The target is a CSD domain-containing protein: MTDEATTHATGTVEWFDAERGVGLISSDDGAAPCAVHAGTLRACGVASLAAGDRVRFQVRTEGGKRTATDLALLPAVQRWENEGGAVNPSA

The starting binder is a nanobody, numbered sequentially along its chain: DVQLQESGGGLVQAGGSLRLSCAASGSFTFDGYSGWWRQAPGKEREFVARILKGGSTKLADSVKGRFTISIDSAENTLALQMNRLKPEDTAVYYCFALSDDVYWGQGTQVTVSS

Computed backbone of the complex, before any changes:
């Protein structure tokens, strides 16, 4: 059995300042919020973040500072039927 | 190069009040996104309050009506006024501020005895 003890956290973007290239993510697991930087978004193929976005990420902790890495957007609440065929949003 | 330092924590009886302050070293100015989180023993860290440039505030539901967050621009400090304290408010309180990076204080203990 392949058991990946997940180190990924999930959370919500609190704020992202695109000009400064820095933002803050609150973790659902109750740990301290993480910084997120524009370079990480680019490395992970994420074009942008906005307040309220749901994300999955890993936490790197150095010197007490928590930074999000390996970040991906989580899908919005799905209201579309995903029946057997992995139907995507209504596009 | 920014260091944040909390003060004003301590022991207080239920129903009492405390005012926390957060000061910054260097050339940092509290004029952006900043606020407070807390962590109780054995519990997850919890959002308390934040204030934005321009003065807009948000508080956690558990503290609305009891806590007030503010910035004193003249003193360049971030404050959290905590009234009608309850034992469940017992926690280490951390200030934070977003500028070119996210900066955190080391925390100050607040203990509310019943």
């Amino acid at each position: 059995m392949t058991d990946e003890a997940t180190t990924h956290a999930t959370g919500t973007v609190e704020w992202f300042d695109a000009e400064r290239g820095v933002g803050l993510i609150s973790s659902d697991d109750g740990a301290a919020p993480c910084a997120v930087h524009a370079g990480t978004l680019r490395a992970c193929g994420v074009a942008s973040l906005a307040a309220g976005d749901r994300v999955r990420f890993q936490v790197r902790t150095e010197g007490g500072k928590r930074t999000a890495t390996d970040l991906a957007l989580l899908p919005a609440v799905q209201r579309w039927e995903n029946e057997g065929g992995a139907v995507n949003p209504s596009a | 190069d920014v260091q944040l330092q909390e003060s004003g924590g301590g022991l207080v009886q239920a129903g009492g009040s405390l005012r926390l302050s957060c000061a910054a070293s260097g050339s940092f100015t509290f004029d952006g996104y900043s606020g407070w989180w807390r962590q109780a023993p054995g519990k997850e860290r919890e959002f308390v309050a934040r204030i934005l440039k321009g003065g807009s505030t948000k508080l956690a539901d558990s503290v609305k009506g009891r806590f007030t967050i503010s910035i004193d621009s003249a003193e360049n400090t971030l404050a959290l006024q905590m009234n009608r304290l309850k034992p469940e408010d017992t926690a280490v309180y951390y200030c934070f501020a977003l500028s070119d990076d996210v900066y955190w204080g080391q925390g100050t203990q607040v203990t509310v005895s019943s």

None of these binders has been made or assayed; all structures and binding outcomes are computed predictions.

The first design makes the replacement Y33→H in CDR1, where the tyrosine rests against target W15. Its predicted effect on binding is unfavorable, and the starting nanobody remains the parent sequence. The variant cannot be placed reliably on the target, so its contacts are unknown. A more polar imidazole may be a poorer partner for the indole of W15.

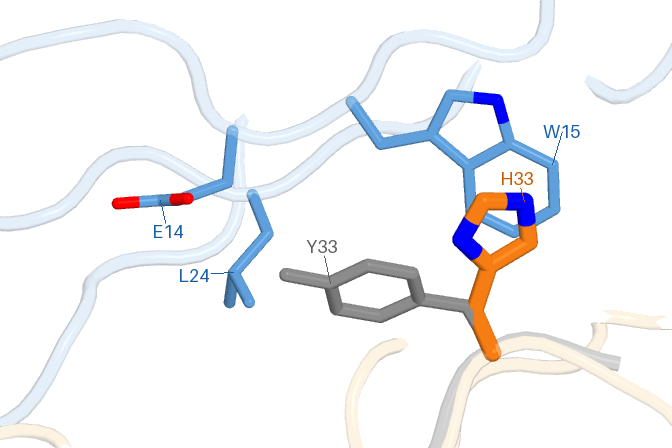
Y33→H laid onto the parent's pose, with the old side chain gray, the new one orange, and target E14, W15 and L24 blue. Throughout, dashed lines are the polar contacts of just the one model drawn; some don't hold up in repeat predictions, and the text doesn't count them.

Y33→I + L98→P changes the same tyrosine together with a CDR3 leucine that touches target W15 and V22. The pair is predicted to leave affinity about unchanged and is not retained. I33 meets target W15 and D17, P98 meets W15 and R20, and binder V102 trades target A35 for W15, while binder D101 loses its hydrogen bond to target H37. These gains and losses plausibly cancel.

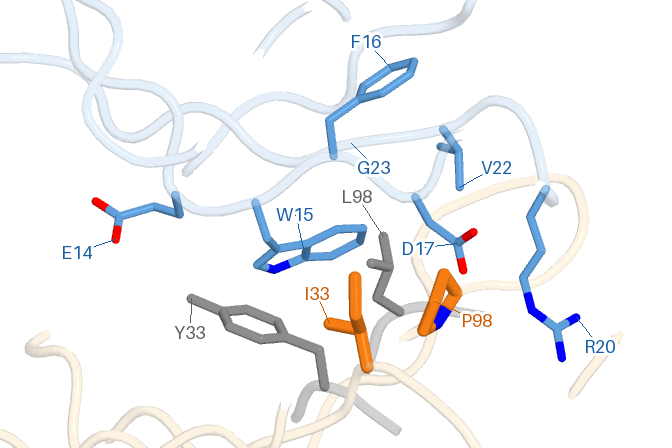
Y33→I + L98→P with target W15, D17, R20 and V22.

F96→Y adds a hydroxyl to a CDR3 ring that only grazes target L24. Modelled binding far surpasses that of the parent sequence, and Y96 is carried forward. The tyrosine hydrogen-bonds to target W15 and packs against both W15 and L24, while binder L52 and V102 also reach W15. The hydroxyl probably anchors the ring and helps nearby nonpolar side chains close around the indole.

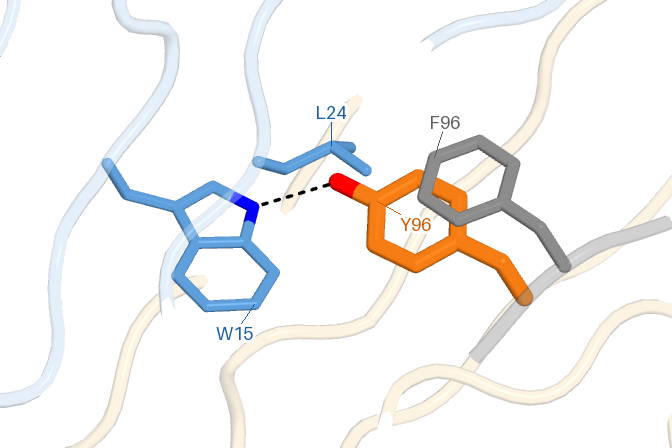
F96→Y with target W15 and L24.

Y96→S exchanges that tyrosine, with its contacts to target W15 and L24, for a much shorter alcohol. The predicted interface is far worse, so Y96 stays. Serine scarcely reaches either residue, binder L98 and V102 lose W15, and binder W37 shifts from target S26 to L24. A hydroxyl apparently helps here only with a ring to position it and fill the space.

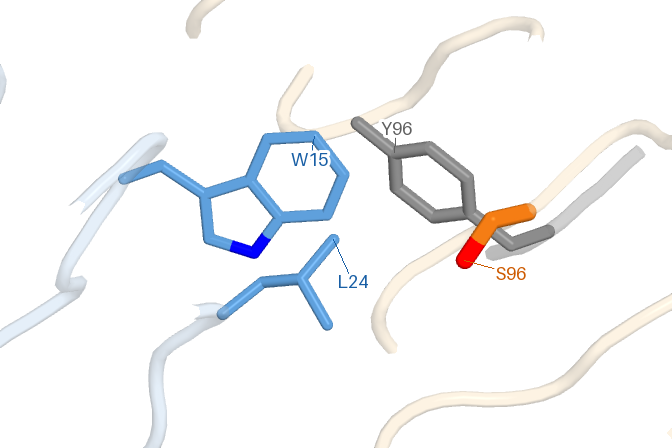
Y96→S with target W15 and L24.

Y33→V + S99→G shrinks a tyrosine now touching target W15 and D17, and a CDR3 serine that brushes target R20. The computed effect on binding is favorable, and both replacements enter the parent sequence. V33 keeps the W15 contact, and binder G99 and D31 each gain a backbone hydrogen bond to R20, although binder L52 loses W15 and binder V102 loses target L24. Glycine may let the loop settle against the arginine, but neither replacement can be credited alone.

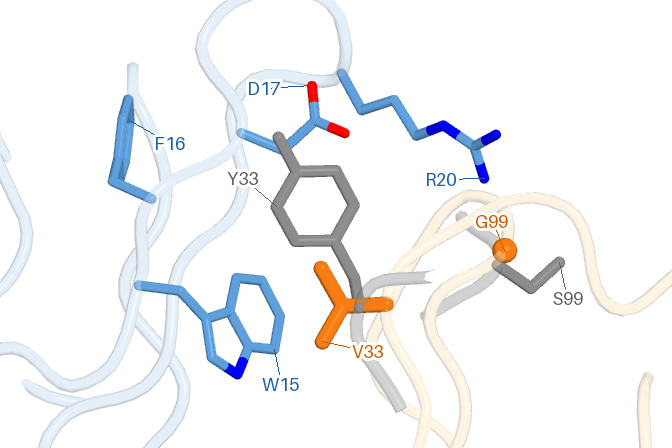
Y33→V + S99→G with target W15, F16, D17 and R20.

L52→F + K58→E alters two CDR2 residues that have no persistent contact with the target. The pair is predicted to boost affinity, and both are kept. F52 and binder R50 now lie against target W15, and binder W104 reaches target L24, while E58 still has no steady partner. Fuller enclosure of W15 is a plausible explanation, though a contribution from the charge reversal cannot be excluded.

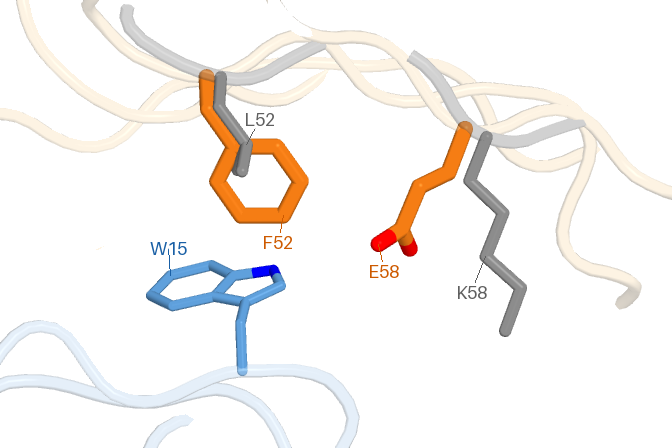
L52→F + K58→E with target W15.

G99→I puts a branched side chain on the residue whose backbone bonds to target R20. Predicted binding resembles that of the parent sequence, which keeps G99. Isoleucine makes the same bond and adds no contact, suggesting that this position works through its main chain and does not require the flexibility of glycine.

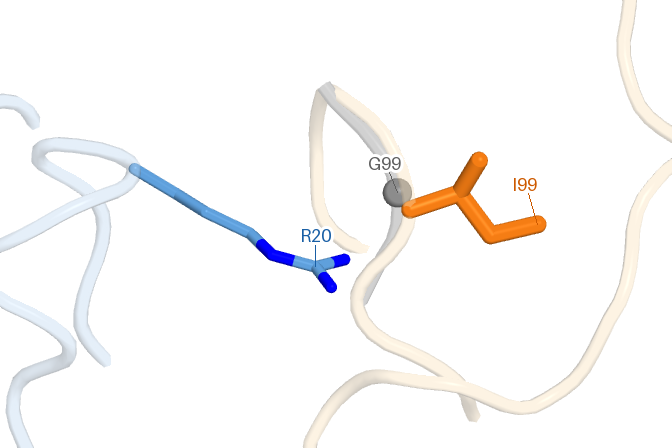
G99→I with target R20.

V33→I lengthens by one carbon a side chain lying against target W15. The modelled interface is about equal to that of the parent sequence, and V33 remains. Isoleucine touches the same tryptophan and nothing more, so either branched aliphatic residue seems sufficient.

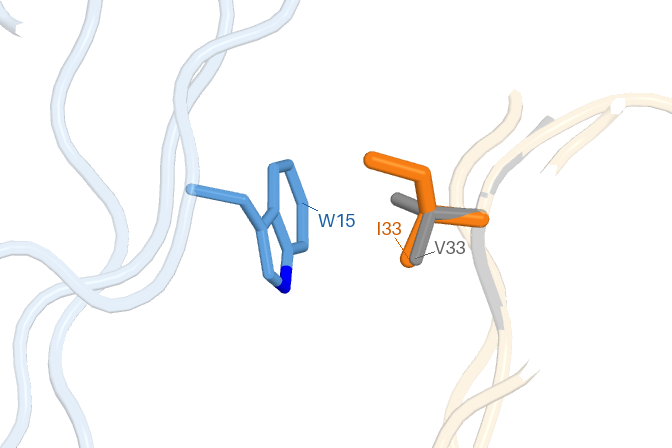
V33→I with target W15.

D31→W + V102→F replaces a CDR1 aspartate that holds target R20 by a salt bridge and a backbone hydrogen bond, and a CDR3 valine touching target W15 and A35. The prediction for binding is strongly unfavorable, and the design is discarded. No dependable bound arrangement emerges. Loss of the charge pair, crowding by either aromatic group, or both could be responsible.

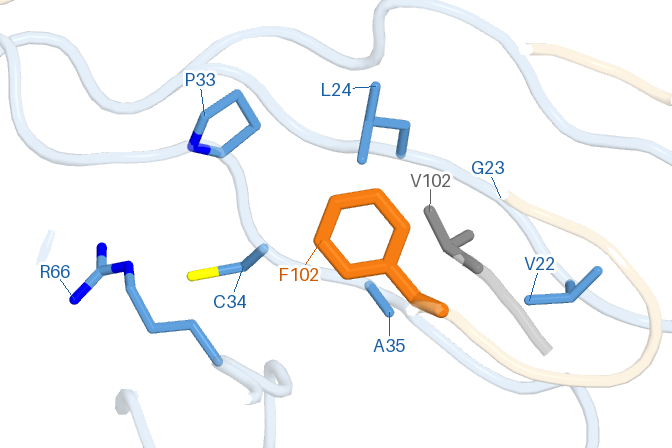
V102→F with target V22, L24, P33 and A35.

G32→W + L98→M changes a CDR1 glycine at the fringe of target R20, and a leucine that now contacts target W15, D17, R20 and V22 and makes a backbone hydrogen bond to R20. The pair is expected to compromise affinity severely and is dropped. With no reliable complex, contacts cannot explain the result. Tryptophan may not fit where glycine sits, or methionine may fill the leucine's site poorly.

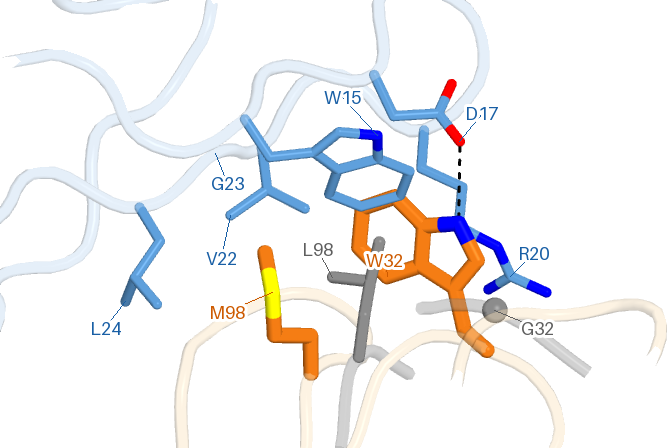
G32→W + L98→M with target W15, D17, R20 and V22.

L98→G + D101→Y removes that same leucine side chain and replaces a CDR3 aspartate that hydrogen-bonds to target H37 and pairs with target K65. Computed binding trails far behind that of the parent sequence, which stands. G98 hardly reaches target W15, and Y101 rests on H37 without either polar interaction. Binder G99 also loses its bond to target R20, and binder W37 moves from target S26 to L24. Lost packing and lost charge pairing probably both contribute.

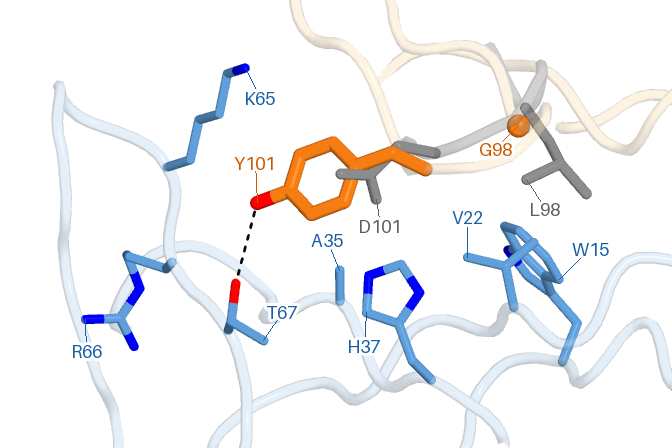
L98→G + D101→Y with target W15, V22, H37 and K65.

R50→L + F52→W changes two CDR2 residues that pack against target W15, the arginine also forming a salt bridge with target E14. The interface is predicted to be far worse, and neither replacement is adopted. W52 keeps contact with W15, but L50 only skims it and cannot pair with E14, while binder W37 loses target S26. The contacts point toward the missing arginine, although the design does not isolate it.

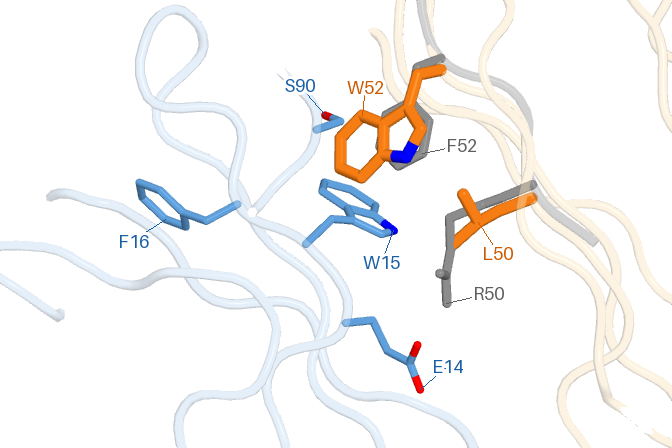
R50→L + F52→W with target E14, W15 and F16.

D31→N + R50→A neutralizes the binder's salt-bridge partners for target R20 and E14, respectively, and trims away a side chain that lies on target W15. The computed effect on binding is strongly unfavorable, leaving the parent sequence unchanged. The variant's position on the target is uncertain. Removing both charge pairs is a likely cause, but their separate contributions are unknown.

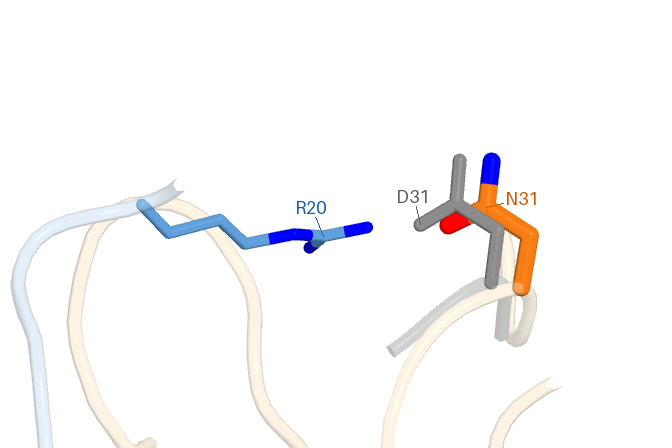
D31→N laid onto the parent's pose, with target R20.

V102→E introduces a charge where valine contacts target W15 and A35. The replacement is predicted to weaken affinity sharply, so V102 is retained. No trustworthy pose is obtained, but burying a carboxylate against these nonpolar groups would presumably cost its hydration with little in return.

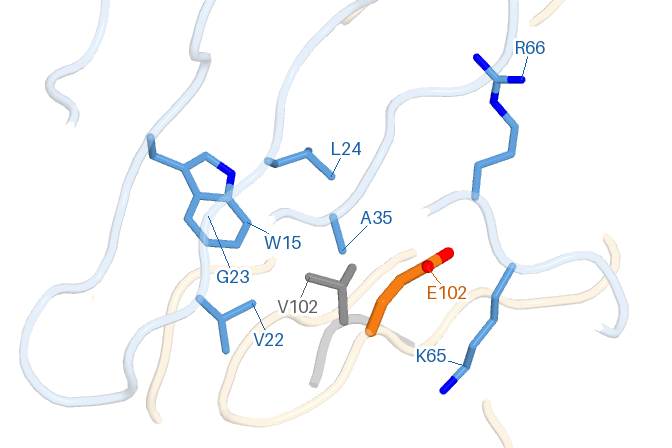
V102→E laid onto the parent's pose, with target W15, V22, L24 and A35.

R50→W places an indole where arginine pairs with target E14 and leans on target W15. Modelled binding falls far short of that of the parent sequence, and R50 stays. W50 hydrogen-bonds to E14 and touches target W15 and L24, and binder V102 regains L24, but binder Y96 loses both its hydrogen bond and its packing with W15. The new contacts appear to be poor compensation for the salt bridge and the tyrosine's hold.

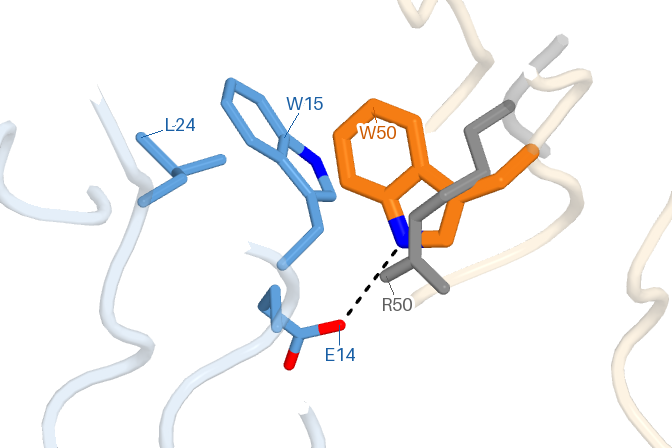
R50→W with target E14, W15 and L24.

G32→F + V102→T enlarges the glycine bordering target R20 and makes polar the valine beside target W15 and A35. The expected interface is far worse, and the design is set aside. Its binding mode is unresolved, leaving no contacts to interpret. Bulk at binder position 32 or polarity at 102 would each be consistent with earlier designs.

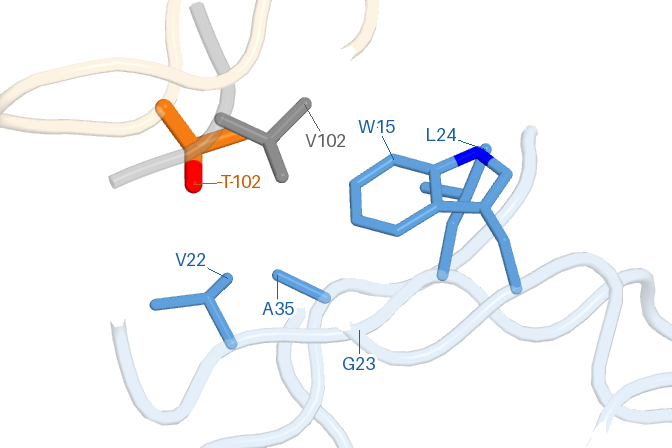
V102→T laid onto the parent's pose, with target W15, V22, L24 and A35.

The best design overall carries Y33→V + L52→F + K58→E + F96→Y + S99→G. Its interface is modelled with confidence, and it is predicted to bind far better than the starting nanobody.

Its sequence is: DVQLQESGGGLVQAGGSLRLSCAASGSFTFDGVSGWWRQAPGKEREFVARIFKGGSTELADSVKGRFTISIDSAENTLALQMNRLKPEDTAVYYCYALGDDVYWGQGTQVTVSS

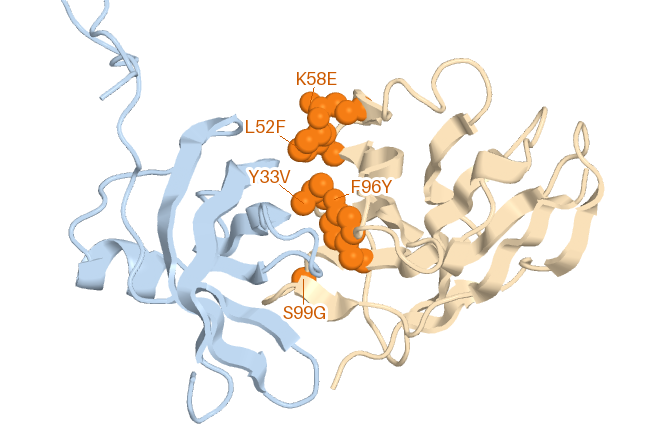
The whole final complex, with the target pale blue, the binder pale orange, and side chains that differ from the start as orange spheres.

The predictions favor a binder that surrounds target W15. Tyrosine at binder position 96, supplying both a ring and a hydrogen bond, is the clearest single gain. Around it, the favored arrangement has valine or isoleucine at 33, phenylalanine at 52, leucine at 98 and valine at 102, although 52 and 98 are varied only in pairs. Complementary charges flank this nonpolar core: binder R50 pairs with target E14, binder D31 with target R20, and binder D101 with target K65, the last also bonding to target H37. Binder position 99 engages R20 through its backbone and accepts glycine or isoleucine. The framework residues W37, E44, R45 and W104, never varied, cover the target from L24 to P33.

The predictions disfavor histidine at binder position 33, serine at 96, glutamate at 102 and tryptophan at 50. Paired replacements also argue, less directly, against aromatic bulk at 32, glycine at 98 and removal of the salt bridges. Above all, they favor keeping the contacts around target W15 and the neighboring charge pairs intact when new packing is added.